User: My target is an archaeal polymerase beta nucleotidyltransferase domain-containing protein, possibly just one domain of it: MKIKKEQEIIKILFKDPLTPYNSRNISNLVGISHAGSFKALKKLEKREIVKSQKIGNASIYSLNMENPLTLREIEMVLTIEAQNHKRWVEEFRQLKDKINFAILFGSILKREDSAKDIDLLVVADKTMFNEIKSIINKKNKILLKKVHLILQEKKDFEKDMQNKNNAIMKIIKTGVILFGQEEITKNIL

The starting design is a 63-residue minibinder: GRILKTSILDDGSIEIIVLYDNYLYYIIIETDGEIMLIRRAVNEDDLEEIPYDEEFVLELLNN

Predicted structure:
Amino acid sequence: MKIKKEQEIIKILFKDPLTPYNSRNISNLVGISHAGSFKALKKLEKREIVKSQKIGNASIYSLNMENPLTLREIEMVLTIEAQNHKRWVEEFRQLKDKINFAILFGSILKREDSAKDIDLLVVADKTMFNEIKSIINKKNKILLKKVHLILQEKKDFEKDMQNKNNAIMKIIKTGVILFGQEEITKNIL
Amino acid sequence: GRILKTSILDDGSIEIIVLYDNYLYYIIIETDGEIMLIRRAVNEDDLEEIPYDEEFVLELLNN
């Protein structure tokens, strides 16, 4: 499924909230003209999905998280991204109903053929940890590349987000949310 | 004004860039026929939308 340029902007703003984005650096990341980026941002602002703040001579854009429609747009964009990684969605589908969310990250997304590991962050209730570990251990007996699991409770993930933990922020910025797009969107601080 | 570039944006809109009075004007013709007018000073990067004005757009395109 192909993502529209406005949806790509939403994804960027969600995954990298600490960077001050303007129409110029958005245009460079999305690969569209400066005016095209400005037009897309103004449309998102008119729809109240995005808000802007003037800082010096630049308008800085961020997601309007007080608008419930913004949450739905983010969920849609993250779901479309997961659909472009169906191999891994199917591989880990057994986890779906046992977790809050899962993020695929690391070299498997960049250089699948040469990647040594499948890096997976899973956030779940602690009561599910043993079952999740068992599922991953069984997969590691079959898969050619080993799954390296990072397993956290929701509270720990929320604390890492509040503290702007560099590793967790990078996993979100560069990773693909395979499951739990609605849940991770609700936990943005 | 002096037309510097005409192109088609990724959404099918037509973009005409005009240098006029030390501004770069971006005349955006959307696929439904609506026109958006954007500008920046030649020495600055910040874009601003200005109200569409048919007579002014004709002035920008004439020279």

How does it sit?

Expert: The structures and the changes in binding all come from computer prediction, with nothing measured in the lab. The binder lays its strands and loops against a largely helical, lysine-rich surface. Its Y26, I28, M36, I38, L47 and E49 pack along the target stretch from H34 to K42, while its D10 rests on the target's K5 and I32. Binder residues D11, E30, D45 and D46 form salt bridges with the target's K39, K43, R24 and K54, respectively.

User: What does D46→E do in the binder?

Expert: Predicted affinity increases. In this loop, D46 pairs with the target's K54 and lies against N57. Glutamate gives up that salt bridge but packs on the target's N57 and A58 and hydrogen-bonds to S59, including its backbone. The extra methylene probably brings those partners within reach. This mutant becomes the running best.

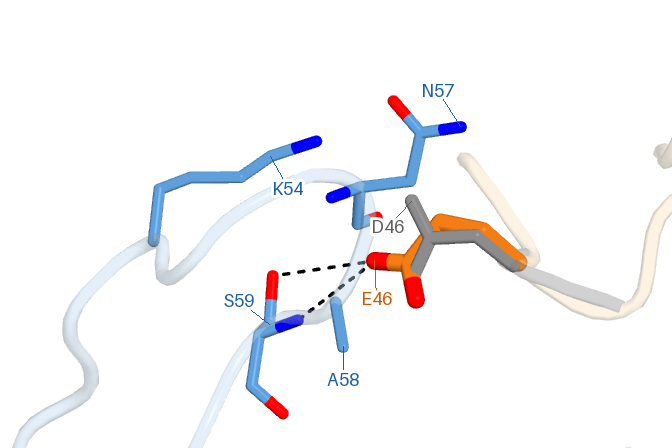
D46→E beside target residues K54, N57, A58 and S59, with the old side chain gray, the new one orange and the target's residues blue. Here and below, any dashes link polar atoms that lie close in one sampled model; the discussion ignores those that don't recur across predictions.

User: How about L9→I + E15→K + L47→F?

Expert: Predicted affinity decreases sharply, and the mutant has no reliable placement on the target. In the running best, strand residues L9 and E15 only graze the target around S33, while loop residue L47 packs against its H34 and F38. Disturbing that packing or adding positive charge could hurt, but the effects cannot be separated.

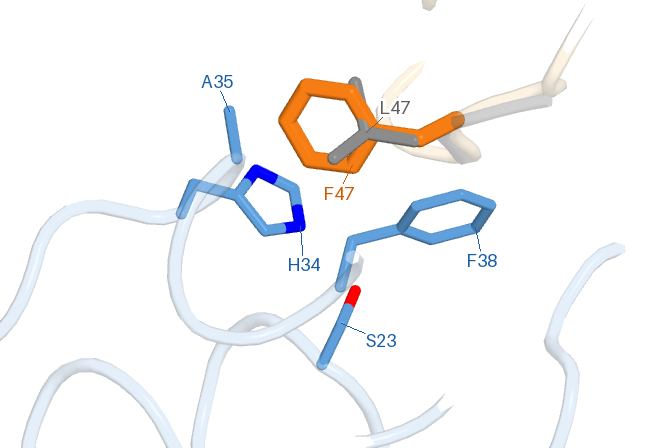
L47→F, overlaid on the earlier design's pose, with target residues S23, H34, A35 and F38.

User: And E15→N + D45→W + E49→F?

Expert: There is a large decrease in predicted affinity, with no dependable binding geometry. The mutant removes three acids, including D45, which bridges to the target's R24, and E49, which lies against its F38. Tryptophan cannot form that salt bridge, a plausible cost, though no single replacement can be blamed.

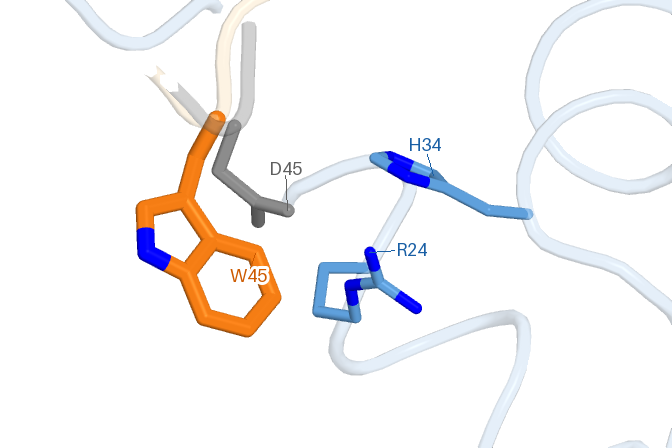
D45→W, superimposed on the earlier design's pose, near target residues R24 and H34.

User: What happens with I28→N + E46→Y + E49→P?

Expert: Predicted affinity decreases steeply, and how the mutant would dock is uncertain. It alters three contacts together: strand residue I28 against the target's K39, E46 with its S59, and E49 against its F38. Proline also restricts the loop's backbone. Any of these could contribute.

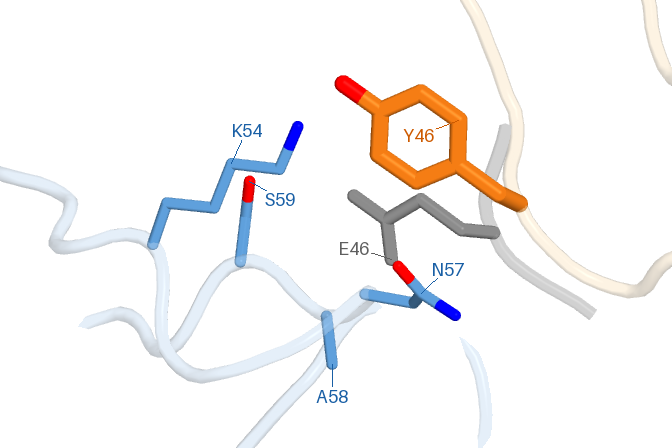
E46→Y with target residues K54, N57, A58 and S59.

User: What about E46→G?

Expert: The predicted affinity decreases. Glycine has no side chain to hydrogen-bond with the target's S59 or pack on A58, and only brushes N57. That supports the idea that glutamate's reach and polar tip are useful here, so E46 stays.

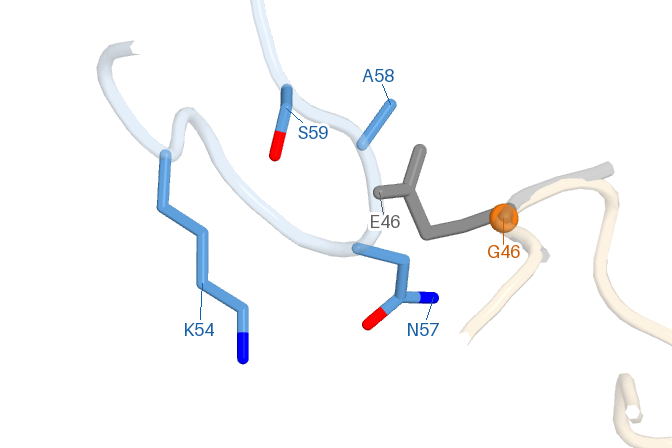
E46→G alongside target residues K54, N57, A58 and S59.

User: How does E48→F fare?

Expert: Predicted affinity is essentially unchanged. This loop glutamate only skims the target's F38, and phenylalanine merely skims F38 and K54. The binder's E30 gains a salt bridge with the target's K39, without evident benefit. A hydrophobic ring seems to add little where it cannot pack closely, and the running best keeps E48.

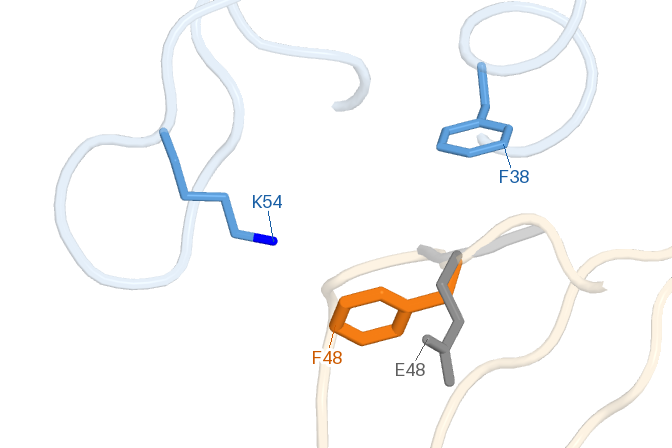
E48→F near target residues F38 and K54.

User: What does D10→Y do?

Expert: Predicted affinity increases greatly. In the running best, this loop aspartate packs only on the target's K5. Tyrosine spreads across K5, I32, G36 and A40 and hydrogen-bonds to E6. Small target residues such as glycine and alanine leave room for a ring, so covering this mostly nonpolar patch likely explains the gain. The binder's E30 also switches its salt bridge from the target's K43 to K39. Y10 joins E46 in the running best.

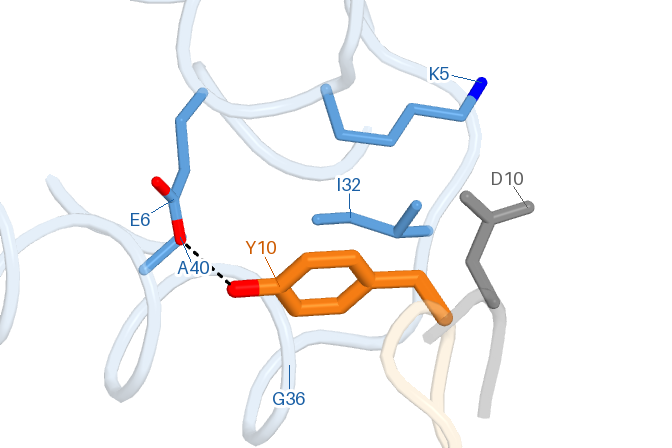
D10→Y among target residues K5, E6, I32, G36 and A40.

User: And L9→N?

Expert: This brings a decrease in predicted affinity. Leucine, in the first strand, lightly touches the target's S33, G36 and K39. Asparagine hydrogen-bonds to S33, and the binder's S13 and E15 gain hydrogen bonds to K39 and S33, respectively. However, the binder's Y10 loses its packing on the target's A40, and its M36 comes off K42. The new polar contacts apparently fail to make up for that, so L9 stays.

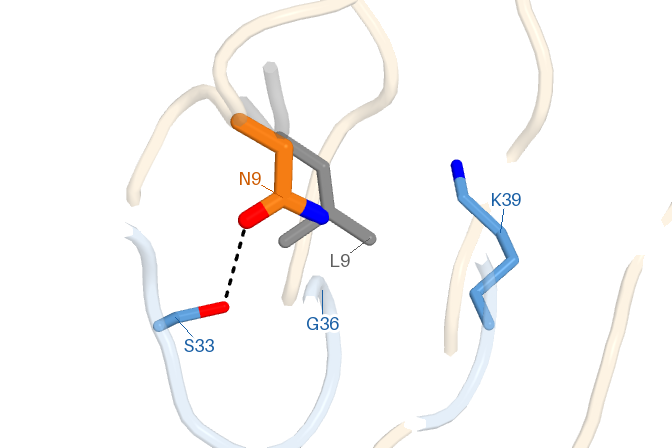
L9→N next to target residues S33, G36 and K39.

User: What is the effect of D45→S?

Expert: Predicted affinity decreases markedly. Aspartate's salt bridge to the target's R24 disappears, and serine makes only faint contact with H34. The neighboring binder residue, E46, also loses its packing on the target's N57 and A58 and its bond to the S59 backbone. D45 may therefore help position the whole loop.

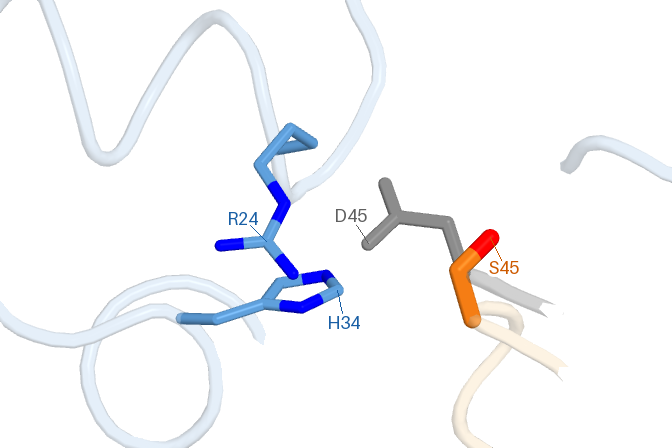
D45→S with target residues R24 and H34.

User: And D45→K?

Expert: Here too the decrease in predicted affinity is large. Lysine puts a positive charge where aspartate paired with the target's R24 and only grazes H34, while the binder's E46 loses a hydrogen bond to the target's S59. Since neutral serine is also costly, losing the acid probably matters in itself, beyond any repulsion. D45 stays.

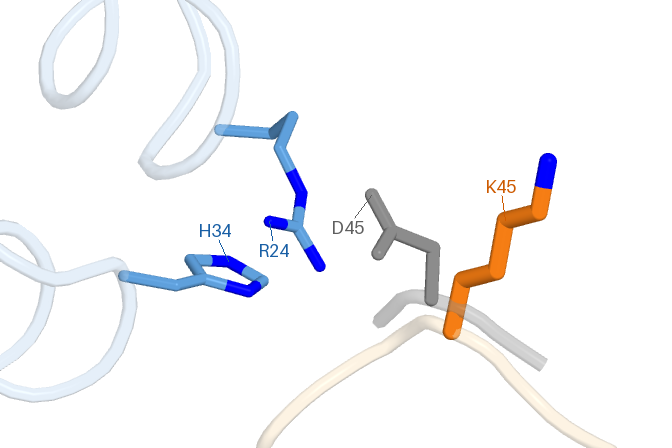
D45→K facing target residues R24 and H34.

User: How does E30→D + E44→Q + L47→A turn out?

Expert: Predicted affinity decreases heavily, leaving no trustworthy model of the complex. Loop residue E44 has no consistent target contact to lose. Aspartate shortens the strand side chain that reaches the target's K39, and alanine removes most of the leucine lying on its H34 and F38. Those two are the likelier causes, though neither is isolated here.

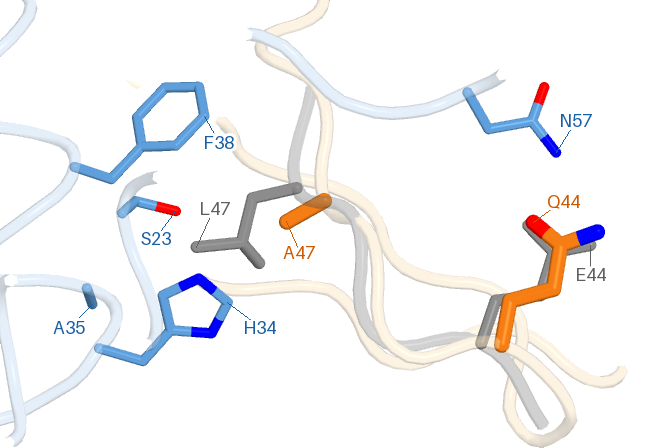
L47→A and E44→Q with target residues S23, H34, A35, F38 and N57.

User: What about L9→M + S13→A + E49→F?

Expert: This mutant shows an increase in predicted affinity. Methionine packs on the target's A35, where leucine only skirted the surface, and F49 lies against both F38 and K42, where glutamate reached F38 alone. Strand position 13 still just brushes the target's K39. Elsewhere, the binder's E15 hydrogen-bonds to the target's S33 and the D45 backbone to H34, while binder residues I28, E30 and M36 lose some packing.

Better nonpolar coverage is a reasonable explanation, but the credit belongs to the set: E49→F also appears in the earlier, much poorer mutant with D45→W. All three replacements enter the running best.

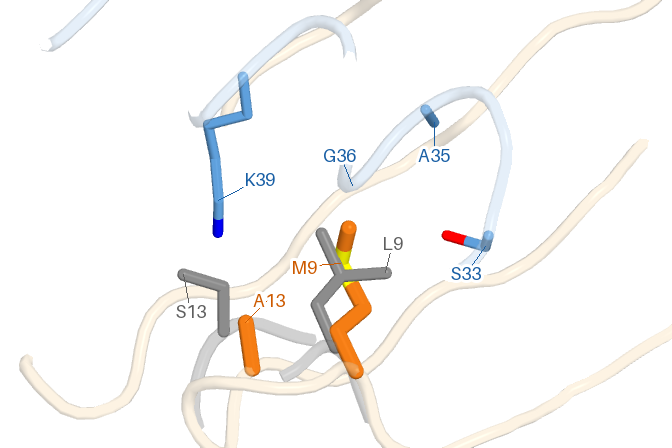
L9→M and S13→A beside target residues S33, A35, G36 and K39.

User: What comes of M9→N + Y10→L + E44→T?

Expert: A large decrease in predicted affinity follows, and the binder's placement becomes uncertain. The mutant removes the methionine on the target's A35 and the ring spanning its K5, I32, G36 and A40, while E44 has no stable contact. Earlier single replacements make positions 9 and 10 both suspects, but their shares are unknown.

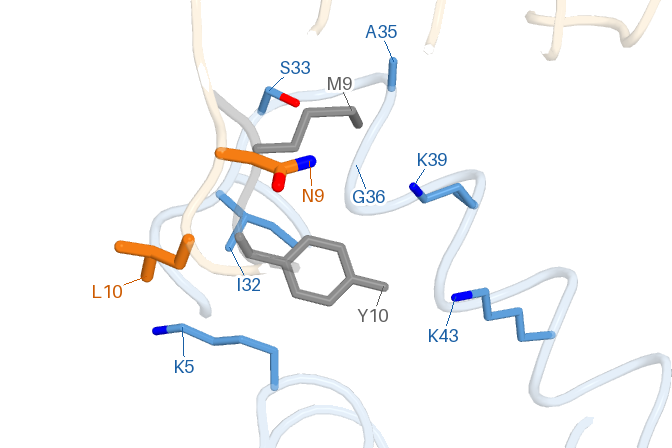
Y10→L and M9→N, overlaid on the earlier design's pose, with target residues K5, I32, S33, A35, G36, K39 and K43.

User: How about E30→W?

Expert: Predicted affinity decreases drastically, with no credible docked arrangement. E30 forms a salt bridge with the target's K39, which a bulky, uncharged indole cannot replace. Lost charge pairing, crowding or both could be responsible.

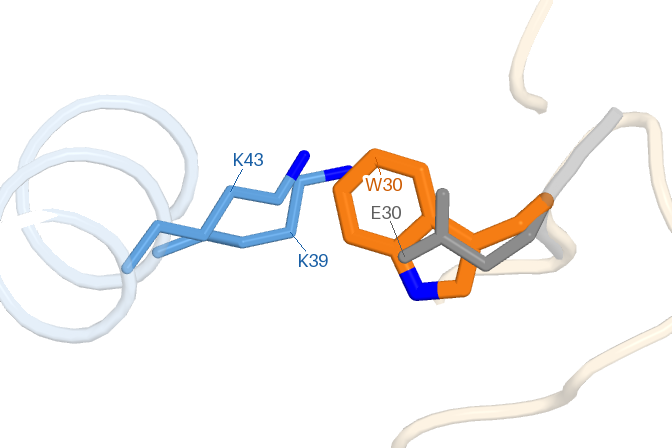
E30→W, superimposed on the earlier design's pose, near target residues K39 and K43.

User: And M9→E + R40→K + E46→D?

Expert: Together they decrease predicted affinity substantially. E9 gives up methionine's packing on the target's A35 and only skims S33 and G36. The binder's strand residue R40 sits near the like-charged target R24, which lysine hardly touches. D46 regains the salt bridge to the target's K54 but loses A58 and S59, reversing an earlier favorable replacement. The binder's Y10 also leaves the target's A40, and the D45 backbone loses its bond to H34. Several small losses may add up.

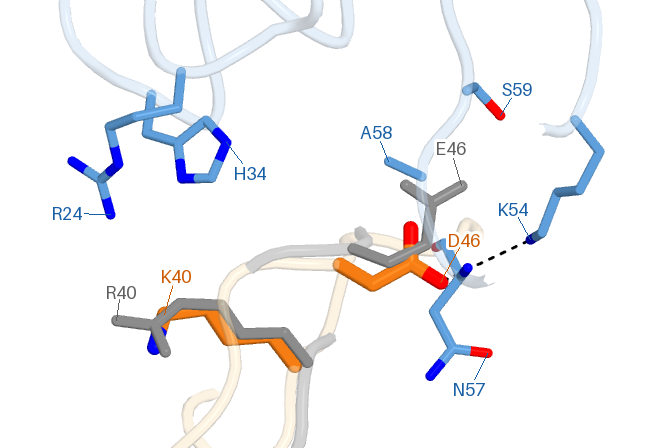
E46→D and R40→K with target residues R24, H34, K54, N57, A58 and S59.

User: What does L47→S do?

Expert: Predicted affinity decreases a great deal. Leucine packs on the target's H34 and F38, whereas serine keeps only F38. The binder's R40 now packs on and hydrogen-bonds to H34, but that apparently cannot substitute for a nonpolar side chain against both rings.

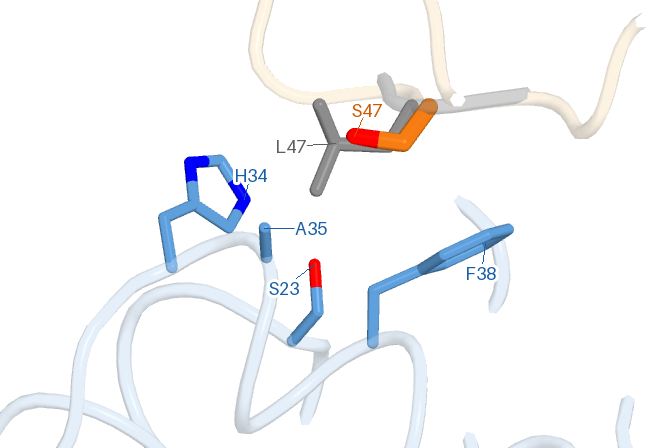
L47→S beside target residues S23, H34, A35 and F38.

User: What about T6→I?

Expert: Predicted affinity stays about level. Neither threonine nor isoleucine makes lasting contact with the target from this spot in the first strand, so little change is to be expected. The running best keeps T6.

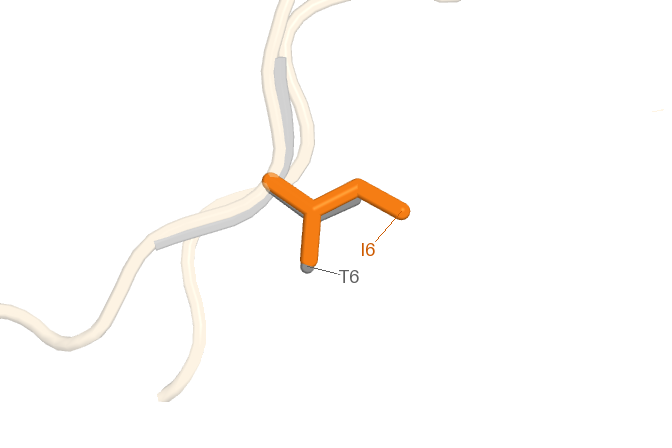
T6→I, with no target residue close enough to be drawn.

User: And L47→W?

Expert: Predicted affinity decreases, though less than with serine. Tryptophan retains leucine's packing on the target's H34 and F38, adds A35, and hydrogen-bonds to S23 and H34. The binder's E46 also gains packing on the target's N57. Yet the hydrogen bonds from the binder's E15 to S33 and from its D45 backbone to H34 are lost. The larger ring may nudge the binder out of its fit, so L47 stays.

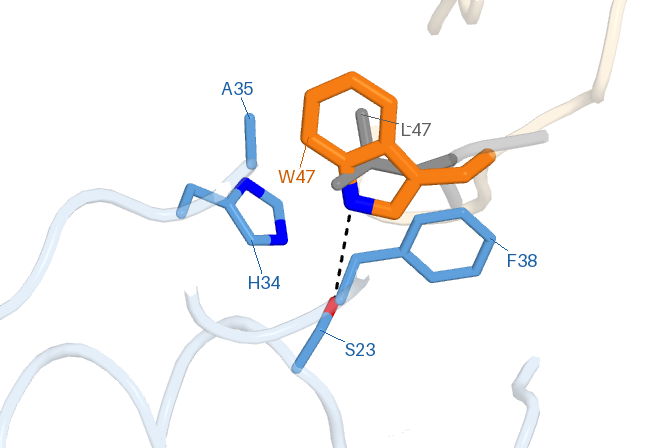
L47→W among target residues S23, H34, A35 and F38.

User: Which design is best overall?

Expert: It carries L9→M + D10→Y + S13→A + D46→E + E49→F, with a confidently modelled interface and a large increase in predicted affinity over the start: GRILKTSIMYDGAIEIIVLYDNYLYYIIIETDGEIMLIRRAVNEDELEFIPYDEEFVLELLNN

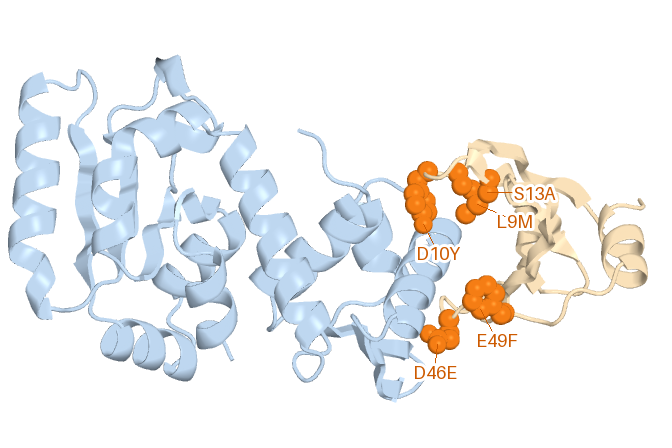
The whole final complex, with the target pale blue, the binder pale orange and side chains that differ from the start as orange spheres.

User: What does this target want from a binder?

Expert: The predictions favor well-fitted packing along the target's H34 to K42 stretch, flanked by acids. Tyrosine suits binder position 10, covering the target's K5, I32, G36 and A40. Leucine suits position 47, against H34 and F38, where small polar serine and bulky tryptophan both do worse. Binder residues Y26, M36 and I38 supply further packing, and M9 and F49 are favored as part of a set with A13.

Among the acids, the predictions favor D45 for the target's R24, E30 for its K39, and glutamate at 46 to reach its S59. The binder's D11 also pairs with the target's K39 and K43, though it is never varied.

They argue against stripping those acids, reversing the charge at 45, putting asparagine at 9, or gaining hydrogen bonds at the expense of existing contacts. Added hydrophobicity at binder positions 6 and 48, which make little or no contact, brings no predicted benefit.